The starting design was a nanobody of 114 residues, set against a largely helical face of a sulfurtransferase from Candidatus Westeberhardia cardiocondylae. All structures here were computer models, and all binding effects were predicted from them, not measured.

Target sequence: MKSIKNVSVDSDGYLNNIFDWNKNIAIEIANCEGITLSEEHWKIINFFRSFYFHFNTLPSFRILVNKMLKEFENKKCNSCYLFYLFPGGPMKQAVKISGLPKQERCL

Starting nanobody: DVQLQESGGGLVQAGGSLRLSCAASGSVDSFWAMGWWRQAPGKEREFVARISNAGNTVLADSVKGRFTISIDSAENTLALQMNRLKPEDTAVYYCFAIDWSNYWGQGTQVTVSS

Numbering runs sequentially along each chain, not by an antibody scheme. In the binder's CDR1, W32 lay against target W21, N46, R49, S50 and F53 and hydrogen-bonded to S50, while A33 also met F53. In CDR2, R50 rested on F53 and bonded to target N56, A54 touched target H54, and the binder's own N56 bonded to the H54 backbone.

Framework W37 and CDR3 residues F96, I98 and N102 gathered around target F19, with I98 also reaching F53 and N102 bonding to the backbone of F19 and W21. Binder W100 sat among target W21, K23, W42 and N46, its main chain bonded to that of K23. Each trial edited the best design so far, called the parent.

The first trial combined R50V and A54P, and predicted affinity sank far below the parent's. The variant could not be placed reliably on the target. Valine lacks the reach and polar tip with which arginine had met target F53 and N56, and proline may have strained the turn beside H54. Either edit could have been responsible.

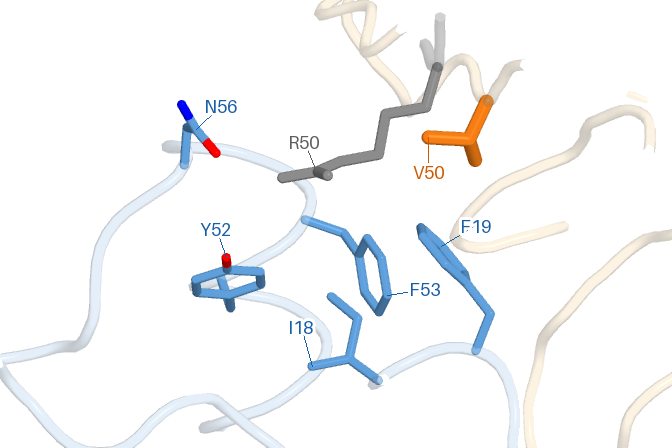
R50V near target F19, F53 and N56, with the old side chain in gray, the new one in orange and target residues in blue. The close-ups each come from a single predicted structure, whose polar contacts are dashed; the text counts only contacts that most of the models share.

Trial 2 introduced S52Y, A54L and N102R, which together lowered predicted affinity sharply. Binder S52 had only grazed target F53 and H54, so tyrosine and the nearby leucine may have lacked room. Arginine also replaced a short amide suited to bonding with the backbone of target F19 and W21. No dependable model emerged to separate these possibilities.

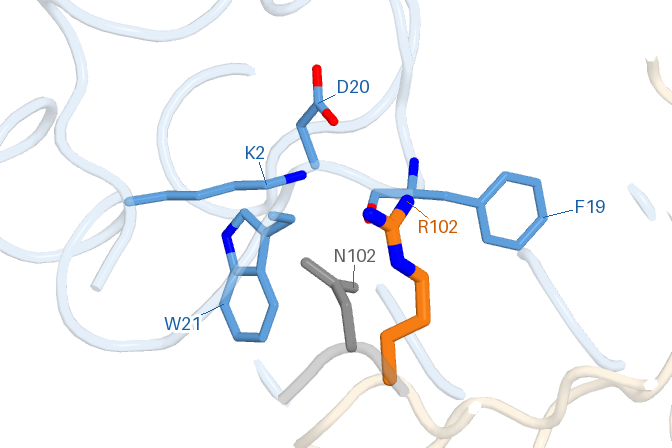
N102R beside target F19, D20 and W21.

For A54G with V58I, in trial 3, the computed verdict was improved binding. Glycine gave up most of the contact with target H54, but binder S52 settled against that ring, and the larger I58 reached target N56. Binder W32 lost its bond to target S50. A more pliable turn or the added packing may have helped, and both edits passed into the new parent.

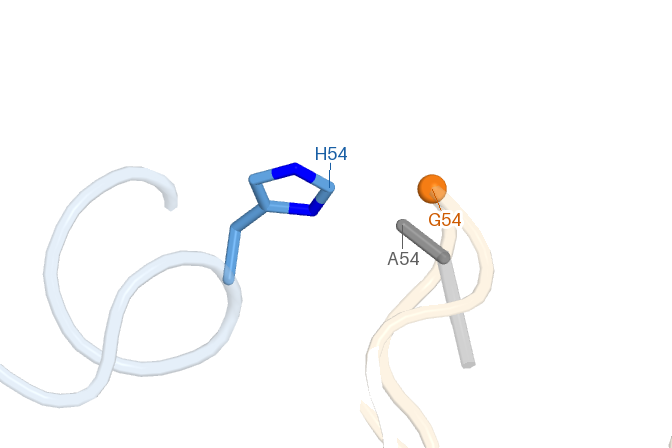
A54G next to target H54.

Trial 4 paired R50L with I58V, and the variant was predicted to bind far worse than the parent. Its position on the target was uncertain. Since valine at 58 had been compatible with the starting interface, suspicion fell on leucine, which offers hydrocarbon to target F53 but cannot hydrogen-bond to target N56.

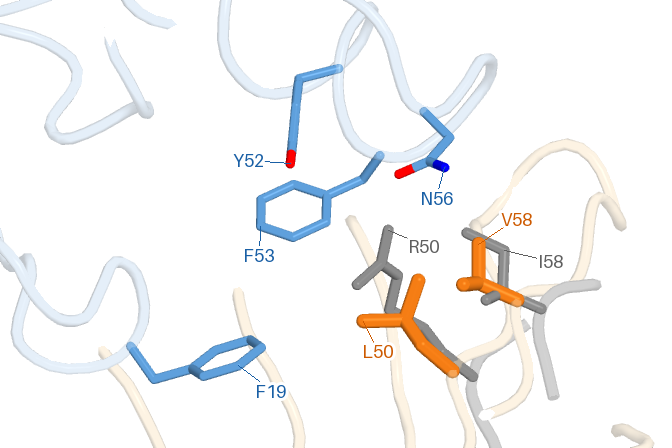
R50L and I58V with target F19, Y52, F53 and N56.

The W32M, I98Y and D99F variant of trial 5 was modelled as a severely compromised binder, with no trustworthy placement. In the parent, W32 spanned the target surface from W21 to F53 and now bonded to N46. Methionine has neither its broad ring nor its NH donor. The new aromatics may also have crowded the spots where I98 met target F19 and F53 and D99 skimmed W21.

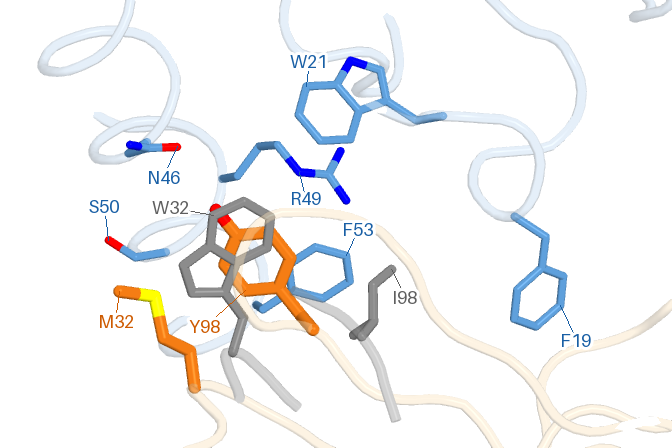
W32M and I98Y among target F19, W21, N46, R49 and F53.

With W32Q and G54A in trial 6, engagement was expected to be greatly impaired. No convincing complex formed. Alanine merely restored the starting residue beside target H54, making W32Q the likelier cause. Glutamine can donate a hydrogen bond, but it could hardly cover target W21, R49 and F53 as an indole did.

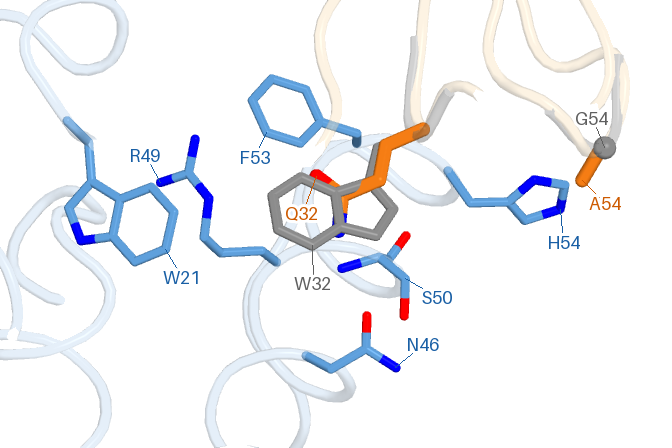
W32Q and G54A, laid onto the earlier design's pose, with target W21, N46, F53 and H54.

Trial 7 made S52R, N56K and N102H, and predicted affinity fell far below the parent's. Binder S52 and N56 had both been hydrogen-bonded to target H54, and N102 to the backbone of F19 and W21. Such bonds depend on length and angle, which larger side chains may have spoiled, though the model was too uncertain to show it.

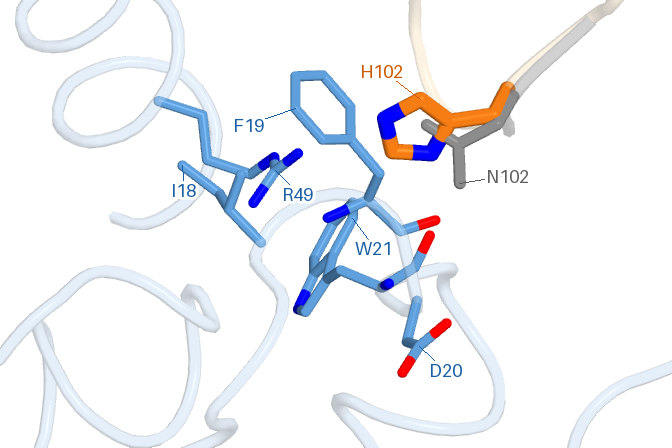
N102H, laid onto the earlier design's pose, near target F19, D20 and W21.

R50Q and W100L, in trial 8, cut predicted affinity steeply and left the binding mode unresolved. Leucine would fill only part of the space that tryptophan occupied among target W21, K23, W42 and N46. Glutamine, though polar, is uncharged and shorter than the arginine that had linked target F53 and N56.

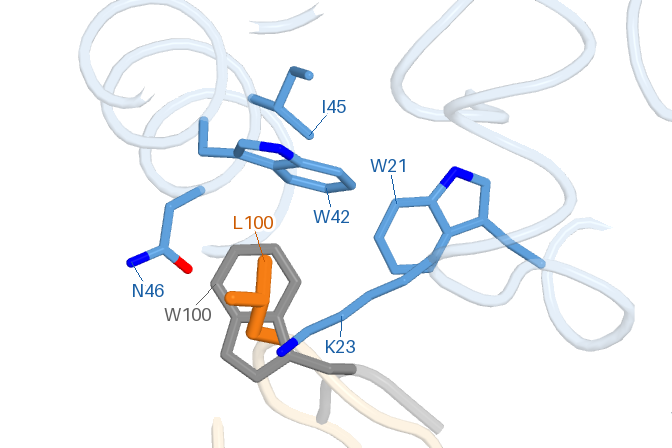
W100L among target W21, K23, W42, I45 and N46.

The computed verdict on W32L with I98T, in trial 9, was greatly reduced binding. Again no reliable arrangement appeared. Both original residues had leaned on target F53, with W32 extending to W21 and I98 to F19. Shrinking both, and making one polar, probably left these aromatic rings poorly covered.

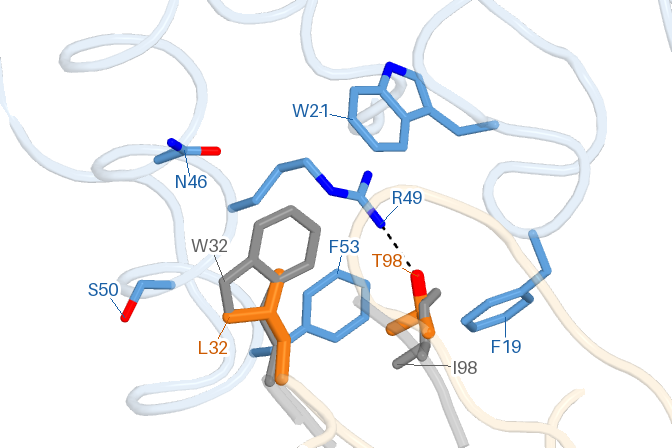
W32L and I98T with target F19, W21, R49 and F53.

Trial 10 brought I58V and F96I, and the variant was predicted to bind better than the parent. The edited sites did not explain this, since V58 drew back from target N56 and I96 lost the contact with target F19. Elsewhere, binder W100 regained its main-chain bond to K23 and reached I45, while N102 lost its bond to W21. CDR3 may have seated more favorably. This variant became the parent.

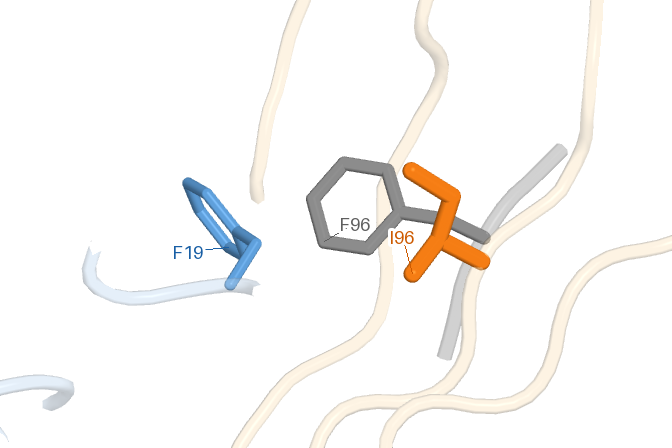
F96I beside target F19.

In trial 11, the D99V and W100L variant behaved computationally as a much weaker binder and found no settled position. Binder D99 had only brushed target W21 and R49, whereas W100 lay against W21, K23, W42, I45 and N46. Loss of the large ring was therefore the more plausible cause.

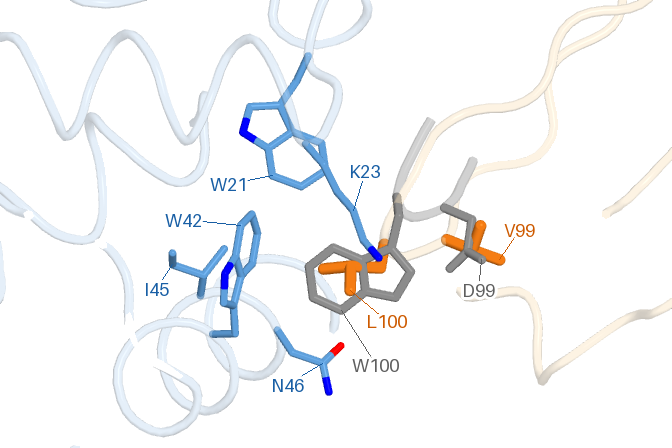
W100L and D99V near target W21, K23, W42 and N46.

On taking V58Q and W100T in trial 12, the binder was expected to engage the target far less well. V58 had been marginal, just grazing target N56. Small, polar threonine would leave much of tryptophan's niche beside target W42 empty, although no credible model was available to confirm this.

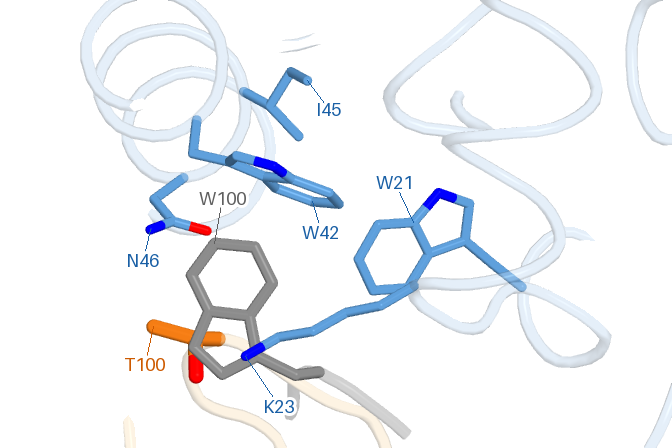
W100T facing target W21, K23, W42, I45 and N46.

Trial 13 joined S52G to G54L, and predicted affinity dropped well below the parent's, by a large margin. Leucine did pack against target H54, and binder N53 bonded to it, but glycine surrendered the serine's packing and hydrogen bond there. Farther off, binder W100 lost I45 and its main-chain bond to K23. Remodelling CDR2 seemed to have unsettled CDR3.

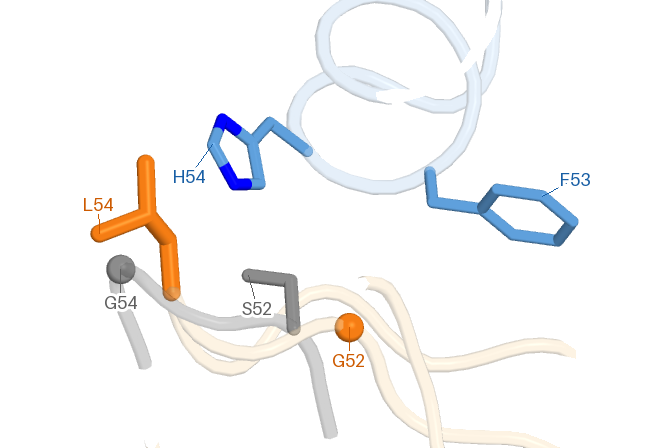
S52G and G54L beside target F53 and H54.

D99W with W100H, in trial 14, lowered predicted affinity drastically. Histidine only skimmed target W21, K23 and N46, and the new tryptophan scarcely reached R49, so an indole next door was no substitute. Binder W32 lost its contact with W21 and bond to N46, and S52 its bond to H54. A new bond from binder N102 to R49 and contact between binder W104 and F19 evidently did not compensate.

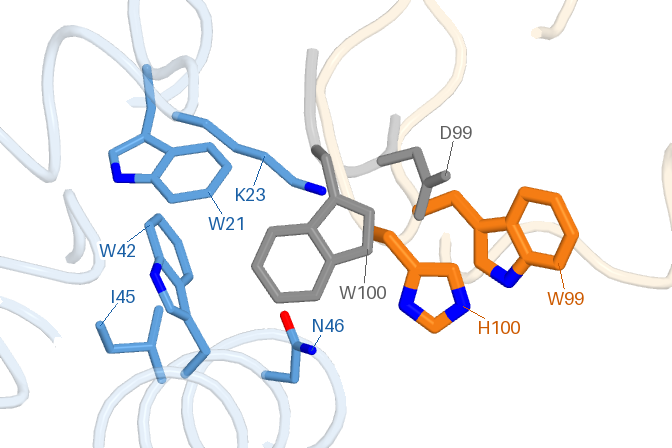
W100H and D99W with target W21, K23, W42 and N46.

For W100Y and N102F, in trial 15, the computed verdict was reduced binding. Tyrosine kept only target N46, and binder W32 slipped from W21 and N46. Phenylalanine gave up the backbone bond to F19 but spread over target I18, F19, W21 and F53, while binder S52 bonded to the H54 backbone and V58 met target N56. These gains may have cushioned the loss.

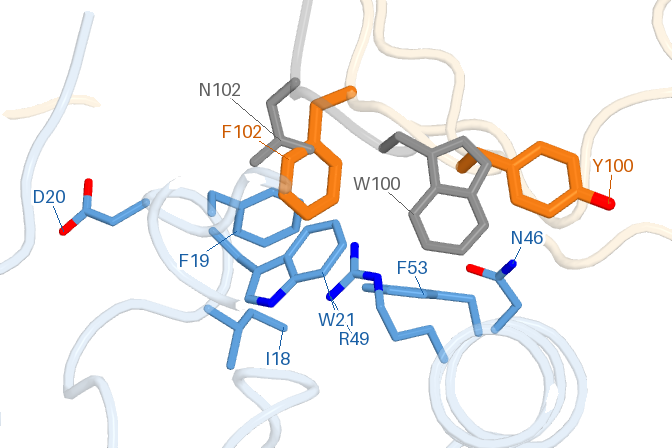
W100Y and N102F among target I18, F19, W21, N46 and F53.

Trial 16 combined G55K, D99S and S101Y, and the variant was predicted to bind better than the parent. Binder S101 had hardly touched the target, but tyrosine lay along N22, K23 and N24 and hydrogen-bonded to N24. K55 made no lasting contact, and S99 stayed marginal. Binder R50 gained F19, while S52 lost its hold on H54 and W100 lost I45. Tyrosine, whose ring and hydroxyl suit a polar rim, was the likeliest contributor, though it was not tested alone. All three edits were carried forward.

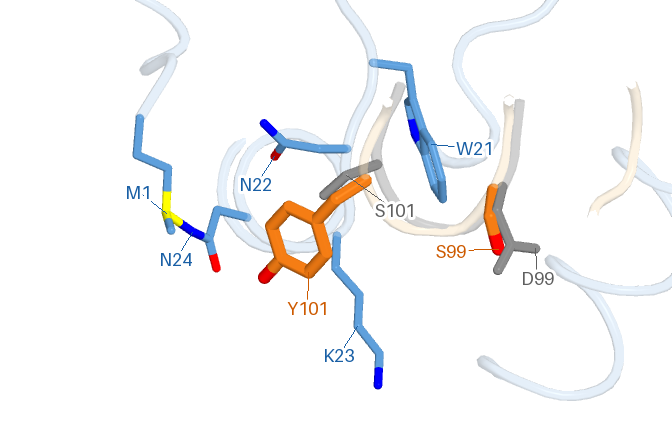
S101Y and D99S near target W21, N22, K23 and N24.

The R50E, W100Y and N102D variant of trial 17 was modelled as a badly compromised binder whose placement was unclear. Glutamate reversed the charge lying against target F19 and F53, and tyrosine reduced the ring beside W42. Aspartate, lacking asparagine's NH donor, may have been a poor partner for the F19 backbone.

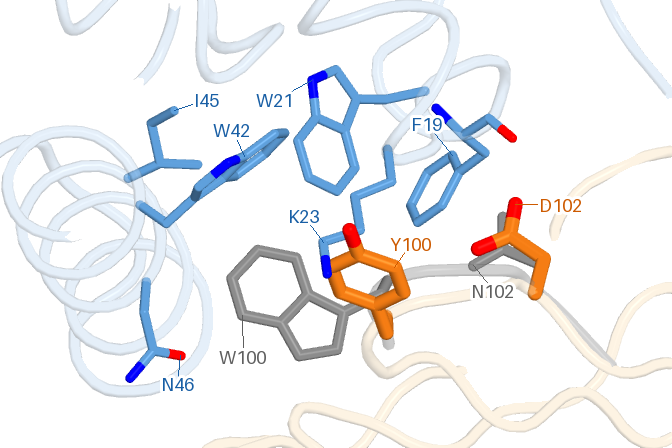
W100Y and N102D, laid onto the earlier design's pose, with target F19, W21, K23 and W42.

With R50H, S52D and S99D in trial 18, engagement was expected to be heavily impaired, and no secure model resulted. Aspartate at 99 had been tolerated before, which pointed toward CDR2. Histidine probably could not stretch from target F19 and F53 to N56, and D52 may have placed an unpaired charge beside F53.

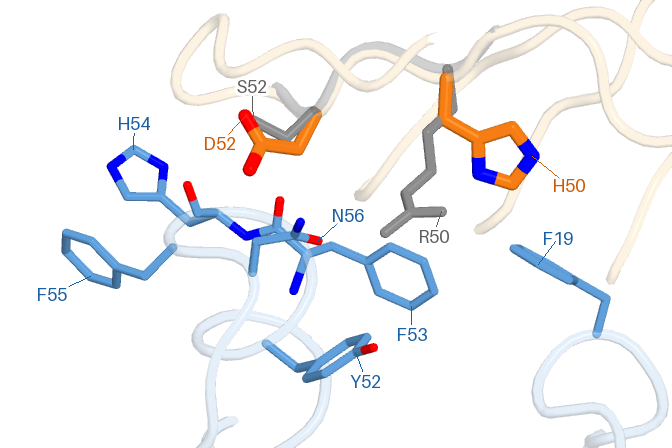
R50H and S52D, laid onto the earlier design's pose, near target F19, F53, H54 and N56.

The best design was thus that of trial 16, differing from the start by A54G, G55K, F96I, D99S and S101Y. Its interface was modelled with confidence, and its predicted binding was far better than that of the starting nanobody.

Final nanobody: DVQLQESGGGLVQAGGSLRLSCAASGSVDSFWAMGWWRQAPGKEREFVARISNGKNTVLADSVKGRFTISIDSAENTLALQMNRLKPEDTAVYYCIAISWYNYWGQGTQVTVSS

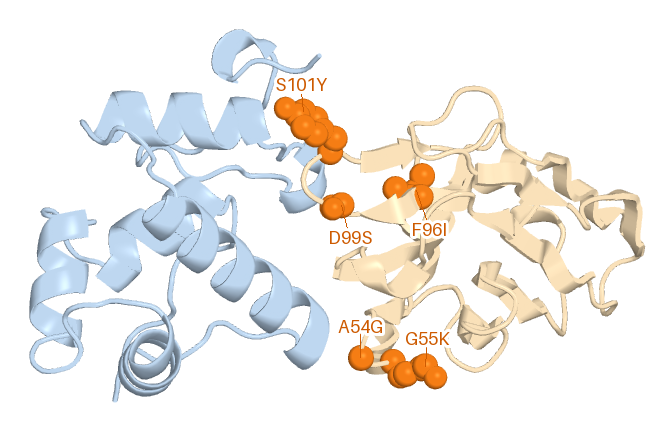
The whole final complex, with the target in pale blue, the binder in pale orange and side chains that differ from the start as orange spheres.

On this target, the predictions favored tryptophans at binder positions 32 and 100, one spread from target W21 to F53 and the other tucked among W21, K23, W42 and N46. They favored covering target F19 and F53 with the binder's hydrophobic A33, W37 and I98, together with a long, cationic R50 that also bonded to target N56. At the edges, the preferred design had tyrosine at 101 reaching target N24, a short amide at 102 for the F19 backbone, and small residues at 52 and 54 with asparagine at 56 near target H54. Positions 55, 58, 96 and 99 tolerated some change.

The predictions disfavored every variant that replaced W32, R50 or W100, and those that put bulky side chains at 52 or 54. Because edits always came in groups, these preferences remain inferences, but they suggest preserving the aromatic core and seeking new contacts along its polar rim.